Biochemist: The target is a bacterial dienelactone hydrolase domain-containing protein: MSIWSQKLSRPPYTDMGEDQHLSPIFGRGAPTLAGWKRRRKTLLRRWQDVLGSHSMPEFDRTEARVEEFELPEAHATLFRLPTSPATRQLALLLRPKTAIHRPCPGAIVPFYNPDLMAGYDLATRQPKERSTTHFGRHLVQQGYVVLCTQAFPFNTVPDPKSDANFAWWHAAAAKVLGDNPHWTGMGKLIWDTWLGTDFLLRQPDVDAERILIIGHSLGGKMAFYNGALDERIKAVIASDFGIGYSFTNWQDPWYLGTKVHDPRLGVGHHELLALTAPRAFLLIAGLYDKRESWQYLNEAAKVYALHGREHALGMFDHASGHTPTEESMRIAYEWLTEQFGLPPMPWQV

Our starting design is a 94-residue minibinder: DDDDDDNISKLMSILMFVLDVMDGKVDDPDGARAAVEEALKLVQKIKYAVKKKGKKPDLDKLREIIEKLSKLNKKEPAVVKNNAKEMLEIIKKM

Modelled complex:
């Protein structure tokens, strides 16, 4: 039994809180690898239908370099990456000054704005006060090439300069869904992150076999979805994003919309999670993710077991609120290091 | 009873997080929106437990404050802080 199965062990079944009424992961299909291969194709098609599609014409995806500068631990470049014919996202590329491997492992860190999870103040070019969510700095200090990206609504429409509750989010959702009536806000979030991953993979010295996506809160939702749907991502660390439809605001138009309340939706997040198998996935629970979240992992674990990869799926529940604790991040980074087959090194969280 | 203490502790953690977002210490407005939804569920659980014990905190006022927080933007920090402080005082008396 691996050390991670002991550290990431779930509580007894009766301690997993309120029943989530999840449909069986295999449906009516055989619980075999061949059966799963067929089921996986069906689930991918259903999730593509739920997420929808954009109507954008082909556009030039060439990045624009905004600024290049030195940070204490990284060579940094700020880019504007096209996301549509008319929109761009800011993306901060951090290249390590100290390499563990050549080529380097890579990481995508999606959030509202690229500096928020980077760990550096872009105006002073100095480290920020230490935080467990400064994934950029944590990872670049360990030899990762890191891309911190931008998200909805900040990459979508200008600030409407309104005091109304969530006016920027609603303006962005109205624009995206108006221009793309068969899409979703979650589809937009996935698309922008997919483009970021594509850009990261084009960078010299990035190991395409060691690509992490790591996110917290909104970024955790983005990590979950992109991890499941983009096979170029080899490991996922998702912090407190609320895997159950009822755990957080999935019904908002910048995510899935109110169709998550429709009993005929026909897909669940345990099924999306299982699409990640056999690639590595760790959930850091604290507030929105909680003991009920184990029910989702337990269904997906049946697929991981078919692949002989039980240790690649887990959860650590710090139960200490929304922000991941230092202990949870050290556990996550140690797990990641094993999943990537990298030498163990002390982490600065 | 142990569940009641857990729910109150979670509610306090949520309120502190929401205050940090409103004070600009944490930049996670969508996360704060989701936290307020969880706080509303916790208020309902606390309301039922307090009703059984005969204690009389103003749970309807607490719910109103939480609902107000879910609709605020960052440009009104004094109003947000006053409502959150008021809500914390109600919780401390539980």
């Amino acid at each position: 039994m691996s050390i991670w199965s002991q550290k990431l062990s779930r509580p007894p079944y009766t301690d997993m809180g309120e029943d989530q009424h999840l449909s069986p992961i295999f449906g009516r299909g055989a619980p075999t690898l061949a059966g799963w291969k067929r089921r996986r194709k069906t689930l991918l098609r259903r999730w593509q239908d739920v997420l929808g599609s954009h109507s954008m014409p082909e556009f030039d995806r060439t990045e624009a370099r905004v600024e290049e500068f030195e940070l204490p631990e990284a060579h940094a470049t700020l880019f504007r990456l096209p996301t549509s014919p008319a929109t761009r996202q800011l993306a901060l590329l951090l290249r390590p000054k100290t390499a563990i491997h050549r080529p380097c492992p890579g990481a995508i860190v999606p959030f509202y704005n690229p500096d928020l999870m980077a760990g550096y103040d872009l105006a002073t070019r100095q480290p920020k006060e230490r935080s467990t969510t400064h994934f950029g700095r944590h990872l670049v200090q360990q030899g990762y090439v890191v891309l911190c990206t931008q998200a909805f609504p900040f990459n979508t429409v200008p600030d409407p300069k309104s005091d109304a509750n969530f006016a920027w989010w609603h303006a962005a959702a109205a624009k995206v869904l108006g221009d793309n009536p068969h899409w979703t806000g979650m589809g937009k979030l996935i698309w922008d992150t997919w483009l970021g991953t594509d850009f990261l993979l084009r960078q010299p010295d990035v190991d395409a076999e060691r690509i992490l996506i790591i996110g917290h809160s909104l970024g955790g939702k983005m990590a979950f979805y992109n991890g499941a749907l983009d096979e170029r991502i080899k490991a996922v660390i998702a912090s407190d994003f609320g895997i159950g439809y009822s755990f957080t605001n999935w019904q908002d138009p910048w995510y899935l919309g109110t169709k998550v309340h429709d009993p005929r939706l026909g897909v669940g997040h345990h099924e999306l999670l299982a699409l990640t198998a056999p690639r590595a996935f760790l959930l850091i629970a604290g507030l929105y993710d909680k003991r009920e979240s184990w029910q989702y992992l337990n269904e997906a674990a049946k697929v991981y077991a078919l692949h002989g990869r039980e240790h690649a799926l887990g959860m650590f529940d710090h139960a200490s609120g929304h922000t991941p604790t230092e202990e949870s991040m050290r556990i996550a980074y140690e797990w990641l290091t094993e999943q990537f087959g990298l030498p163990p090194m002390p982490w600065q969280v | 009873d142990d569940d009641d203490d857990d729910n109150i502790s979670k509610l306090m953690s949520i309120l502190m997080f929401v205050l940090d977002v409103m004070d600009g210490k944490v930049d996670d407005p969508d996360g704060a929106r989701a936290a307020v939804e969880e706080a509303l569920k916790l208020v309902q659980k606390i309301k039922y437990a307090v009703k059984k014990k005969g204690k009389k905190p103003d749970l309807d006022k607490l719910r109103e404050i939480i609902e107000k927080l879910s609709k605020l933007n960052k440009k009104e920090p004094a109003v947000v802080k006053n409502n959150a402080k008021e809500m914390l005082e109600i919780i401390k008396k539980m």

Where do they meet?

Structural biologist: At a site made mostly of target loops, with aromatics such as Y112, F166, W254 and Y288. The binder presents mainly its second helix and the loop before it. All structures and binding changes here are computed by a model, not measured.

Biochemist: What happens with the binder mutations P29→V, G31→R and A35→D?

Structural biologist: Predicted binding is sharply reduced, and the model cannot place the binder reliably. Originally P29 rests on target Y112 and W169, while the backbones of G31 and A35 hydrogen-bond to target Y288. Larger, charged side chains may crowd that close approach.

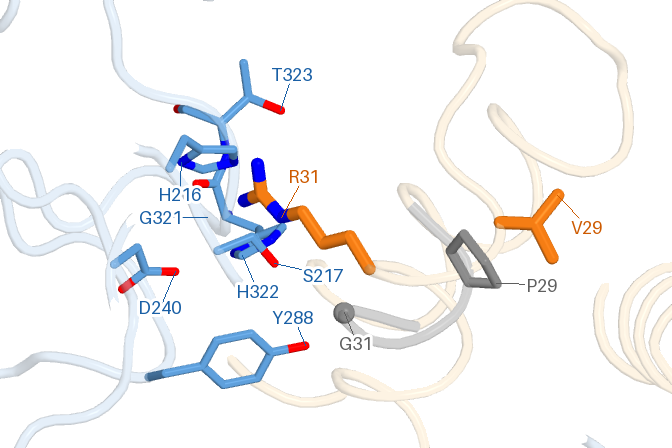
G31→R and P29→V overlaid on the earlier pose near target S217, Y288 and H322, with old side chains gray, new ones orange and target residues blue. Only one of the repeated predictions is pictured each time, with dashes for its possible hydrogen bonds; the text follows the consensus of the predictions, so the two can differ.

Biochemist: And D28→Q, P29→M and L72→T?

Structural biologist: That variant scores far below the start, with no dependable pose. D28 hydrogen-bonds to target Y112, S217 and H322, and glutamine, longer and neutral, may not reach all three properly. P29's ring is gone too, so blame is uncertain. L72 has no lasting contact.

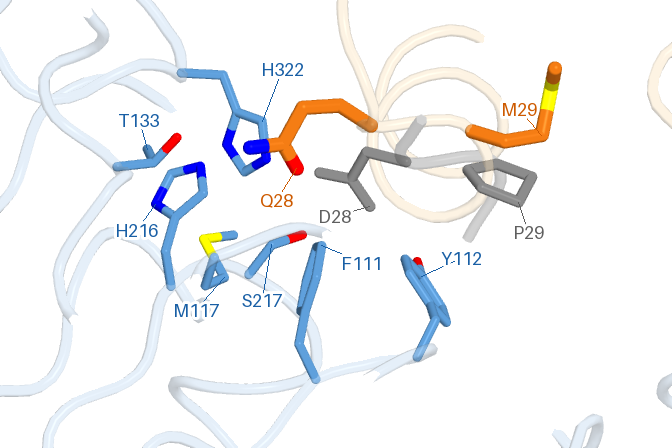
D28→Q and P29→M overlaid on the earlier pose near target Y112, S217 and H322.

Biochemist: How about G31→K, S70→N and K75→R?

Structural biologist: The modelled interface deteriorates badly, leaving placement uncertain. Arginine could in principle keep K75's salt bridge to target D163, and S70 has no steady partner, so I suspect a lack of room at position 31.

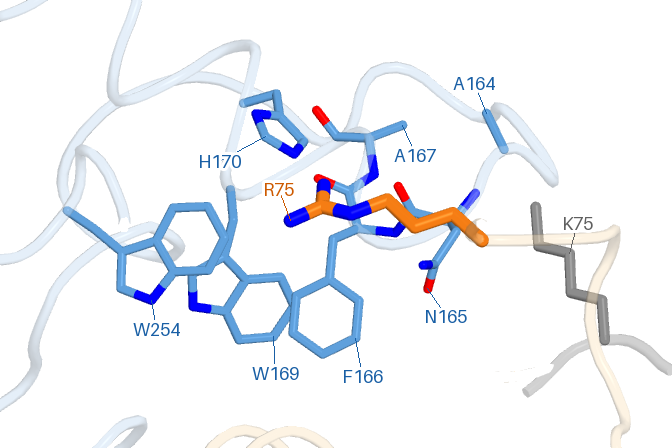
K75→R overlaid on the earlier pose near target N165 and F166.

Biochemist: Take I14→E, R33→A and K71→P.

Structural biologist: They are expected to hurt greatly, and no trustworthy complex emerges. Alanine cannot reproduce R33's salt bridge to target D252 or its packing on target F166 and W254. Glutamate puts a charge where I14 meets the greasy target L287, and proline may disturb the third helix.

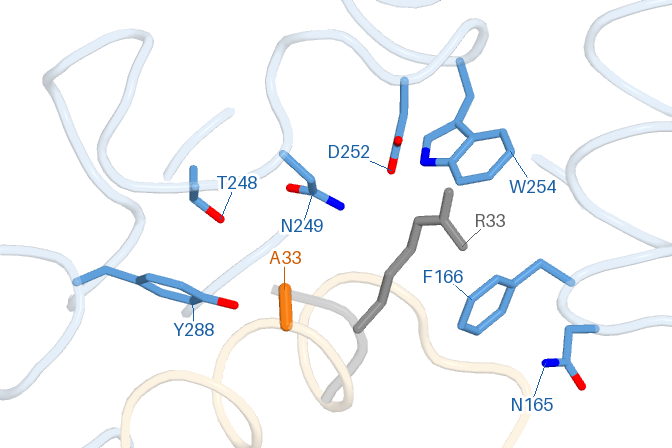
R33→A near target F166, D252 and W254.

Biochemist: What about I14→V, F17→H and E38→D?

Structural biologist: The set is computed to be strongly unfavorable, without a credible pose. I14 lies against target L287, F17 against target H322, and E38 pairs with target K290. Each replacement is smaller, so several contacts may loosen together.

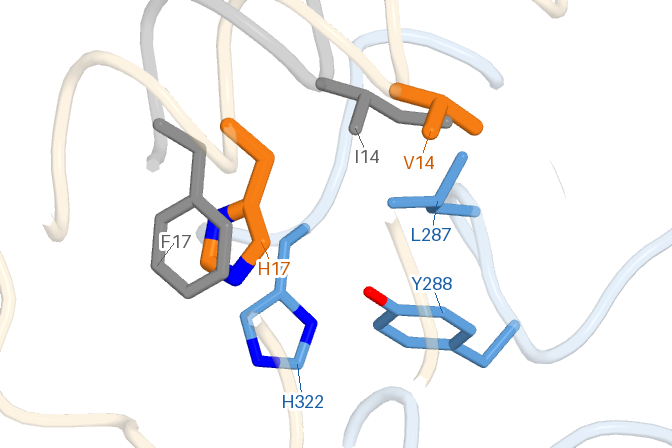
F17→H and I14→V near target L287, Y288 and H322.

Biochemist: Suppose we make N7→D, D27→E and E38→L.

Structural biologist: Predicted binding is improved, and this becomes the incumbent. L38 trades the salt bridge for packing on target L287 and Y288, plausibly a better match for those hydrophobic side chains. E27 touches target L116 as D27 does, and position 7 stays unengaged. The gain belongs to the set.

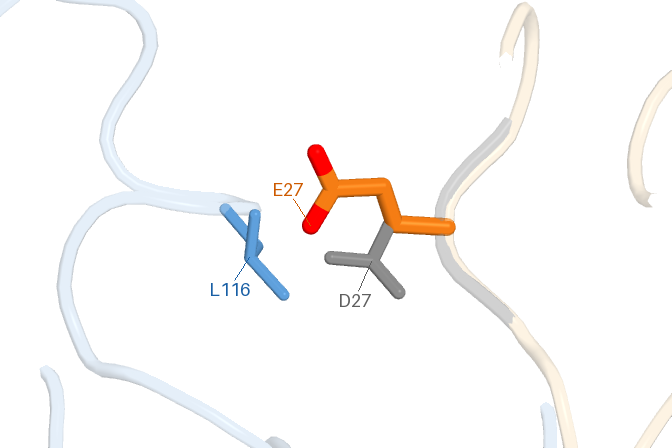
D27→E beside target L116.

Biochemist: On that background, D28→E, A35→V and A78→I?

Structural biologist: The variant falls far below the incumbent and has no reliable placement. Glutamate keeps D28's charge, but its extra carbon may misalign the hydrogen bonds. Branched valine suits a helix less than alanine and may crowd target Y288. A78 only grazes target N165.

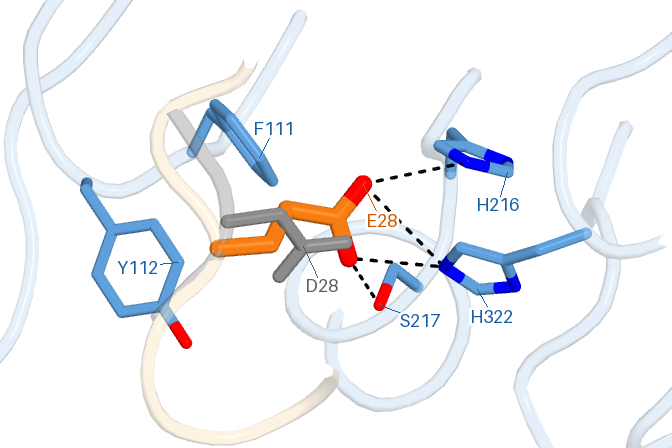
D28→E near target Y112, S217 and H322.

Biochemist: How do K10→R, E37→L and V79→F fare?

Structural biologist: The modelled interface improves, so all three carry forward. V79 packs on target N165; F79 adds a backbone hydrogen bond there and reaches target F166, an aromatic pairing that may explain the gain. Position 37 stays marginal. R10 gives up K10's packing on target L287 and sits near the like-charged target K290. Elsewhere, L38 loses its packing on target L287, and K75 its packing on target D163.

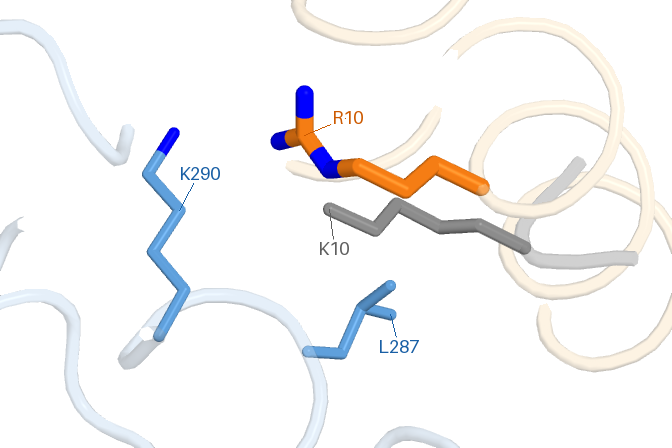
K10→R near target L287 and K290.

Biochemist: What do D28→M, P29→L and G31→I do?

Structural biologist: They are expected to hurt severely, with the binder's position unresolved. Methionine cannot reproduce D28's hydrogen bonds, leucine replaces the ring lying on target W169, and isoleucine adds bulk where G31's backbone bonds to target Y112 and Y288.

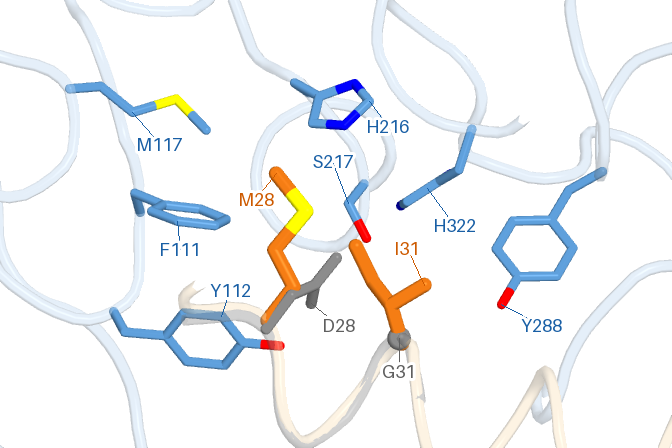
D28→M and G31→I overlaid on the earlier pose near target Y112, S217, Y288 and H322.

Biochemist: And D6→E, F17→L and P77→S?

Structural biologist: This scores above the incumbent and replaces it. L17 keeps F17's contact with target H322 and adds target Y288, so flexible leucine may fit better than a ring. Positions 6 and 77 have no steady contact before or after, though they could act indirectly.

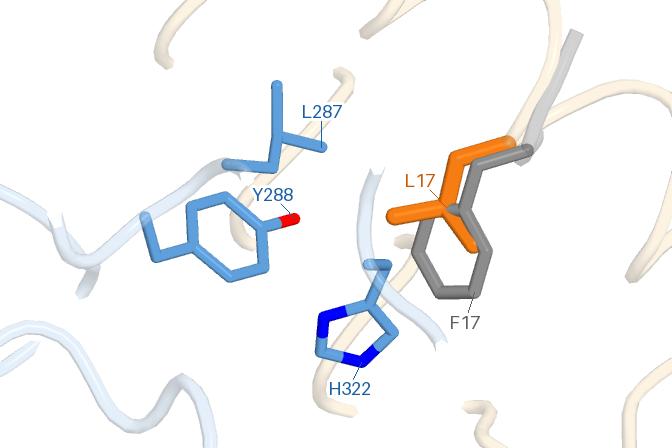
F17→L near target Y288 and H322.

Biochemist: Consider I14→S, M16→E and E76→Q.

Structural biologist: Predicted binding is reduced. Previously unengaged, position 76 now hydrogen-bonds to the backbone of target D163 and F166, while position 16 stays out of contact. But S14 only brushes target L287, L17 leaves target H322, and E27 leaves target L116. Those losses may outweigh the new contacts, which include binder V21 on target H322.

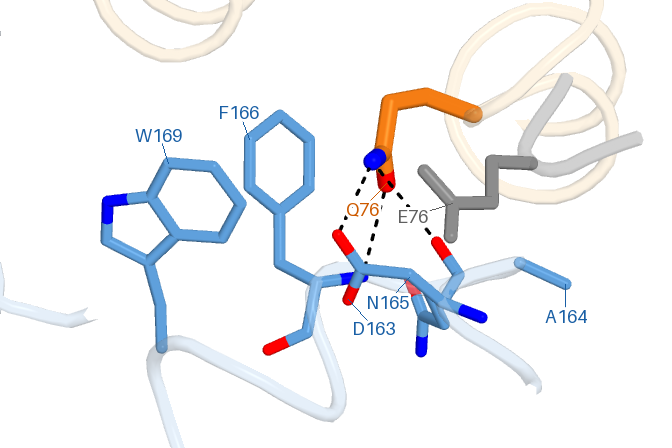
E76→Q near target D163 and F166.

Biochemist: What comes of P29→H, R33→M and L37→H?

Structural biologist: The modelled interface deteriorates greatly, and the binder shifts. H29 keeps proline's partners and adds target F154. M33 still packs on target aromatics but cannot form the salt bridge to target D252. H37 has no steady contact, and I14 and L17 come off target L287 and H322. Packing alone seems a poor substitute for that charge pair and the original fit.

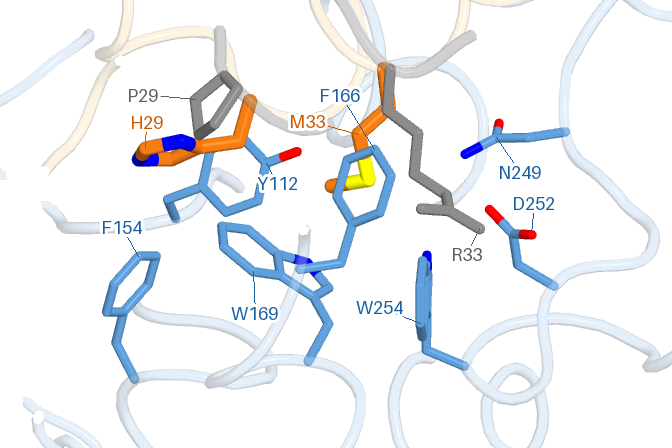
R33→M and P29→H near target Y112, F154, W169, D252 and W254.

Biochemist: How about D28→N, A35→M and F79→Y?

Structural biologist: They are computed to be highly unfavorable, yielding no convincing pose. Asparagine keeps D28's shape but not its charge, which may weaken the hydrogen bonds. Methionine could also crowd target Y288, and tyrosine adds a hydroxyl to the ring lying on target F166.

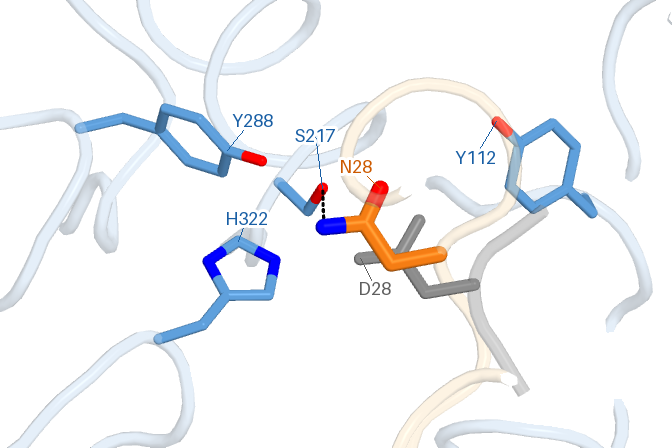
D28→N near target Y112, S217 and H322.

Biochemist: And D28→Y, R33→I and K45→R?

Structural biologist: Predicted binding drops steeply, and the model finds no firm placement. D28's carboxylate and R33's salt bridge disappear together, and tyrosine is probably too large for the space. K45 hardly reaches target E18, so it likely matters less.

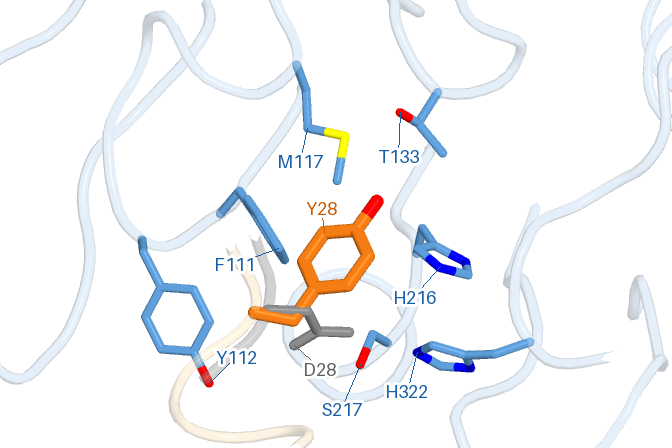
D28→Y near target Y112, S217 and H322.

Biochemist: What about R10→K, L38→I and K45→P?

Structural biologist: The variant scores below the incumbent. L38 by now packs on target F247 and Y288, and isoleucine keeps only the latter. Proline loses the faint contact with target E18 and may strain the second helix. K10 remains near target K290, so that repulsion presumably persists.

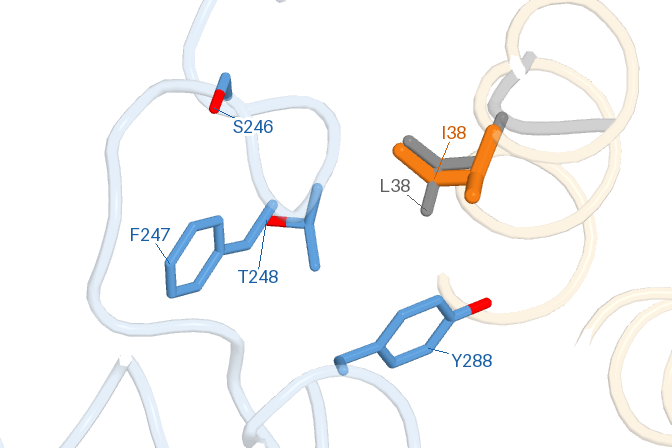
L38→I near target F247 and Y288.

Biochemist: And E27→D, D28→S and K41→P?

Structural biologist: The combination is expected to hurt considerably, and its pose is unreliable. Aspartate at 27 is tolerated in the starting design. More likely, serine is too short for D28's three partners, or proline kinks the helix where K41 skims target S246.

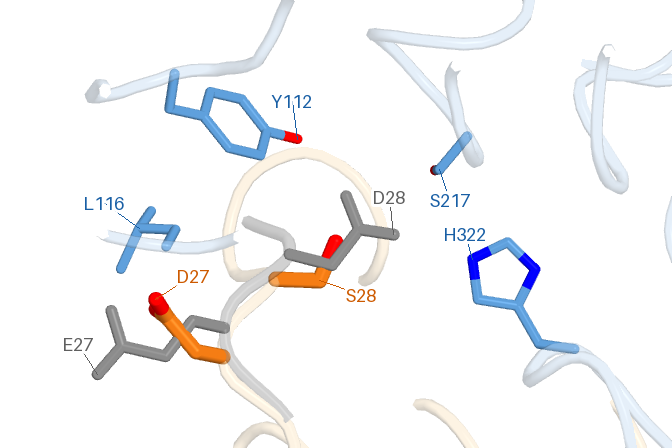
E27→D and D28→S overlaid on the earlier pose near target Y112, L116, S217 and H322.

Biochemist: Which design comes out best?

Structural biologist: The incumbent carrying D6→E, N7→D, K10→R, F17→L, D27→E, E37→L, E38→L, P77→S and V79→F. It scores far above the start, with a confidently predicted interface: DDDDDEDISRLMSILMLVLDVMDGKVEDPDGARAAVLLALKLVQKIKYAVKKKGKKPDLDKLREIIEKLSKLNKKESAFVKNNAKEMLEIIKKM

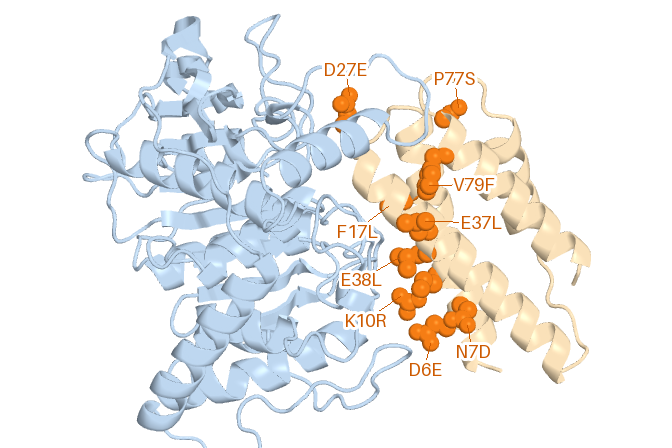
The final complex, with the target pale blue, the binder pale orange and side chains differing from the start as orange spheres.

Biochemist: So what does this target want?

Structural biologist: The predictions favor a precise core at binder positions 28 to 35, although mutations come in threes, so individual roles are inferences. D28 supplies a short carboxylate for target Y112, S217 and H322, and P29 a compact ring against target Y112 and W169. D30, never varied, hydrogen-bonds to target N249, W254 and Y255. G31, A34 and A35 stay small beside target Y288, while R33 combines aromatic packing with a salt bridge to target D252.

Around that core, they favor hydrophobic side chains: I14 on target L287, L17 on target Y288 and H322, L38 on target F247 and Y288, and F79 on target F166. They disfavor variants that replace D28 or P29, enlarge G31 or A35, remove R33's charge, shrink I14 or make it polar, or put new prolines within helices.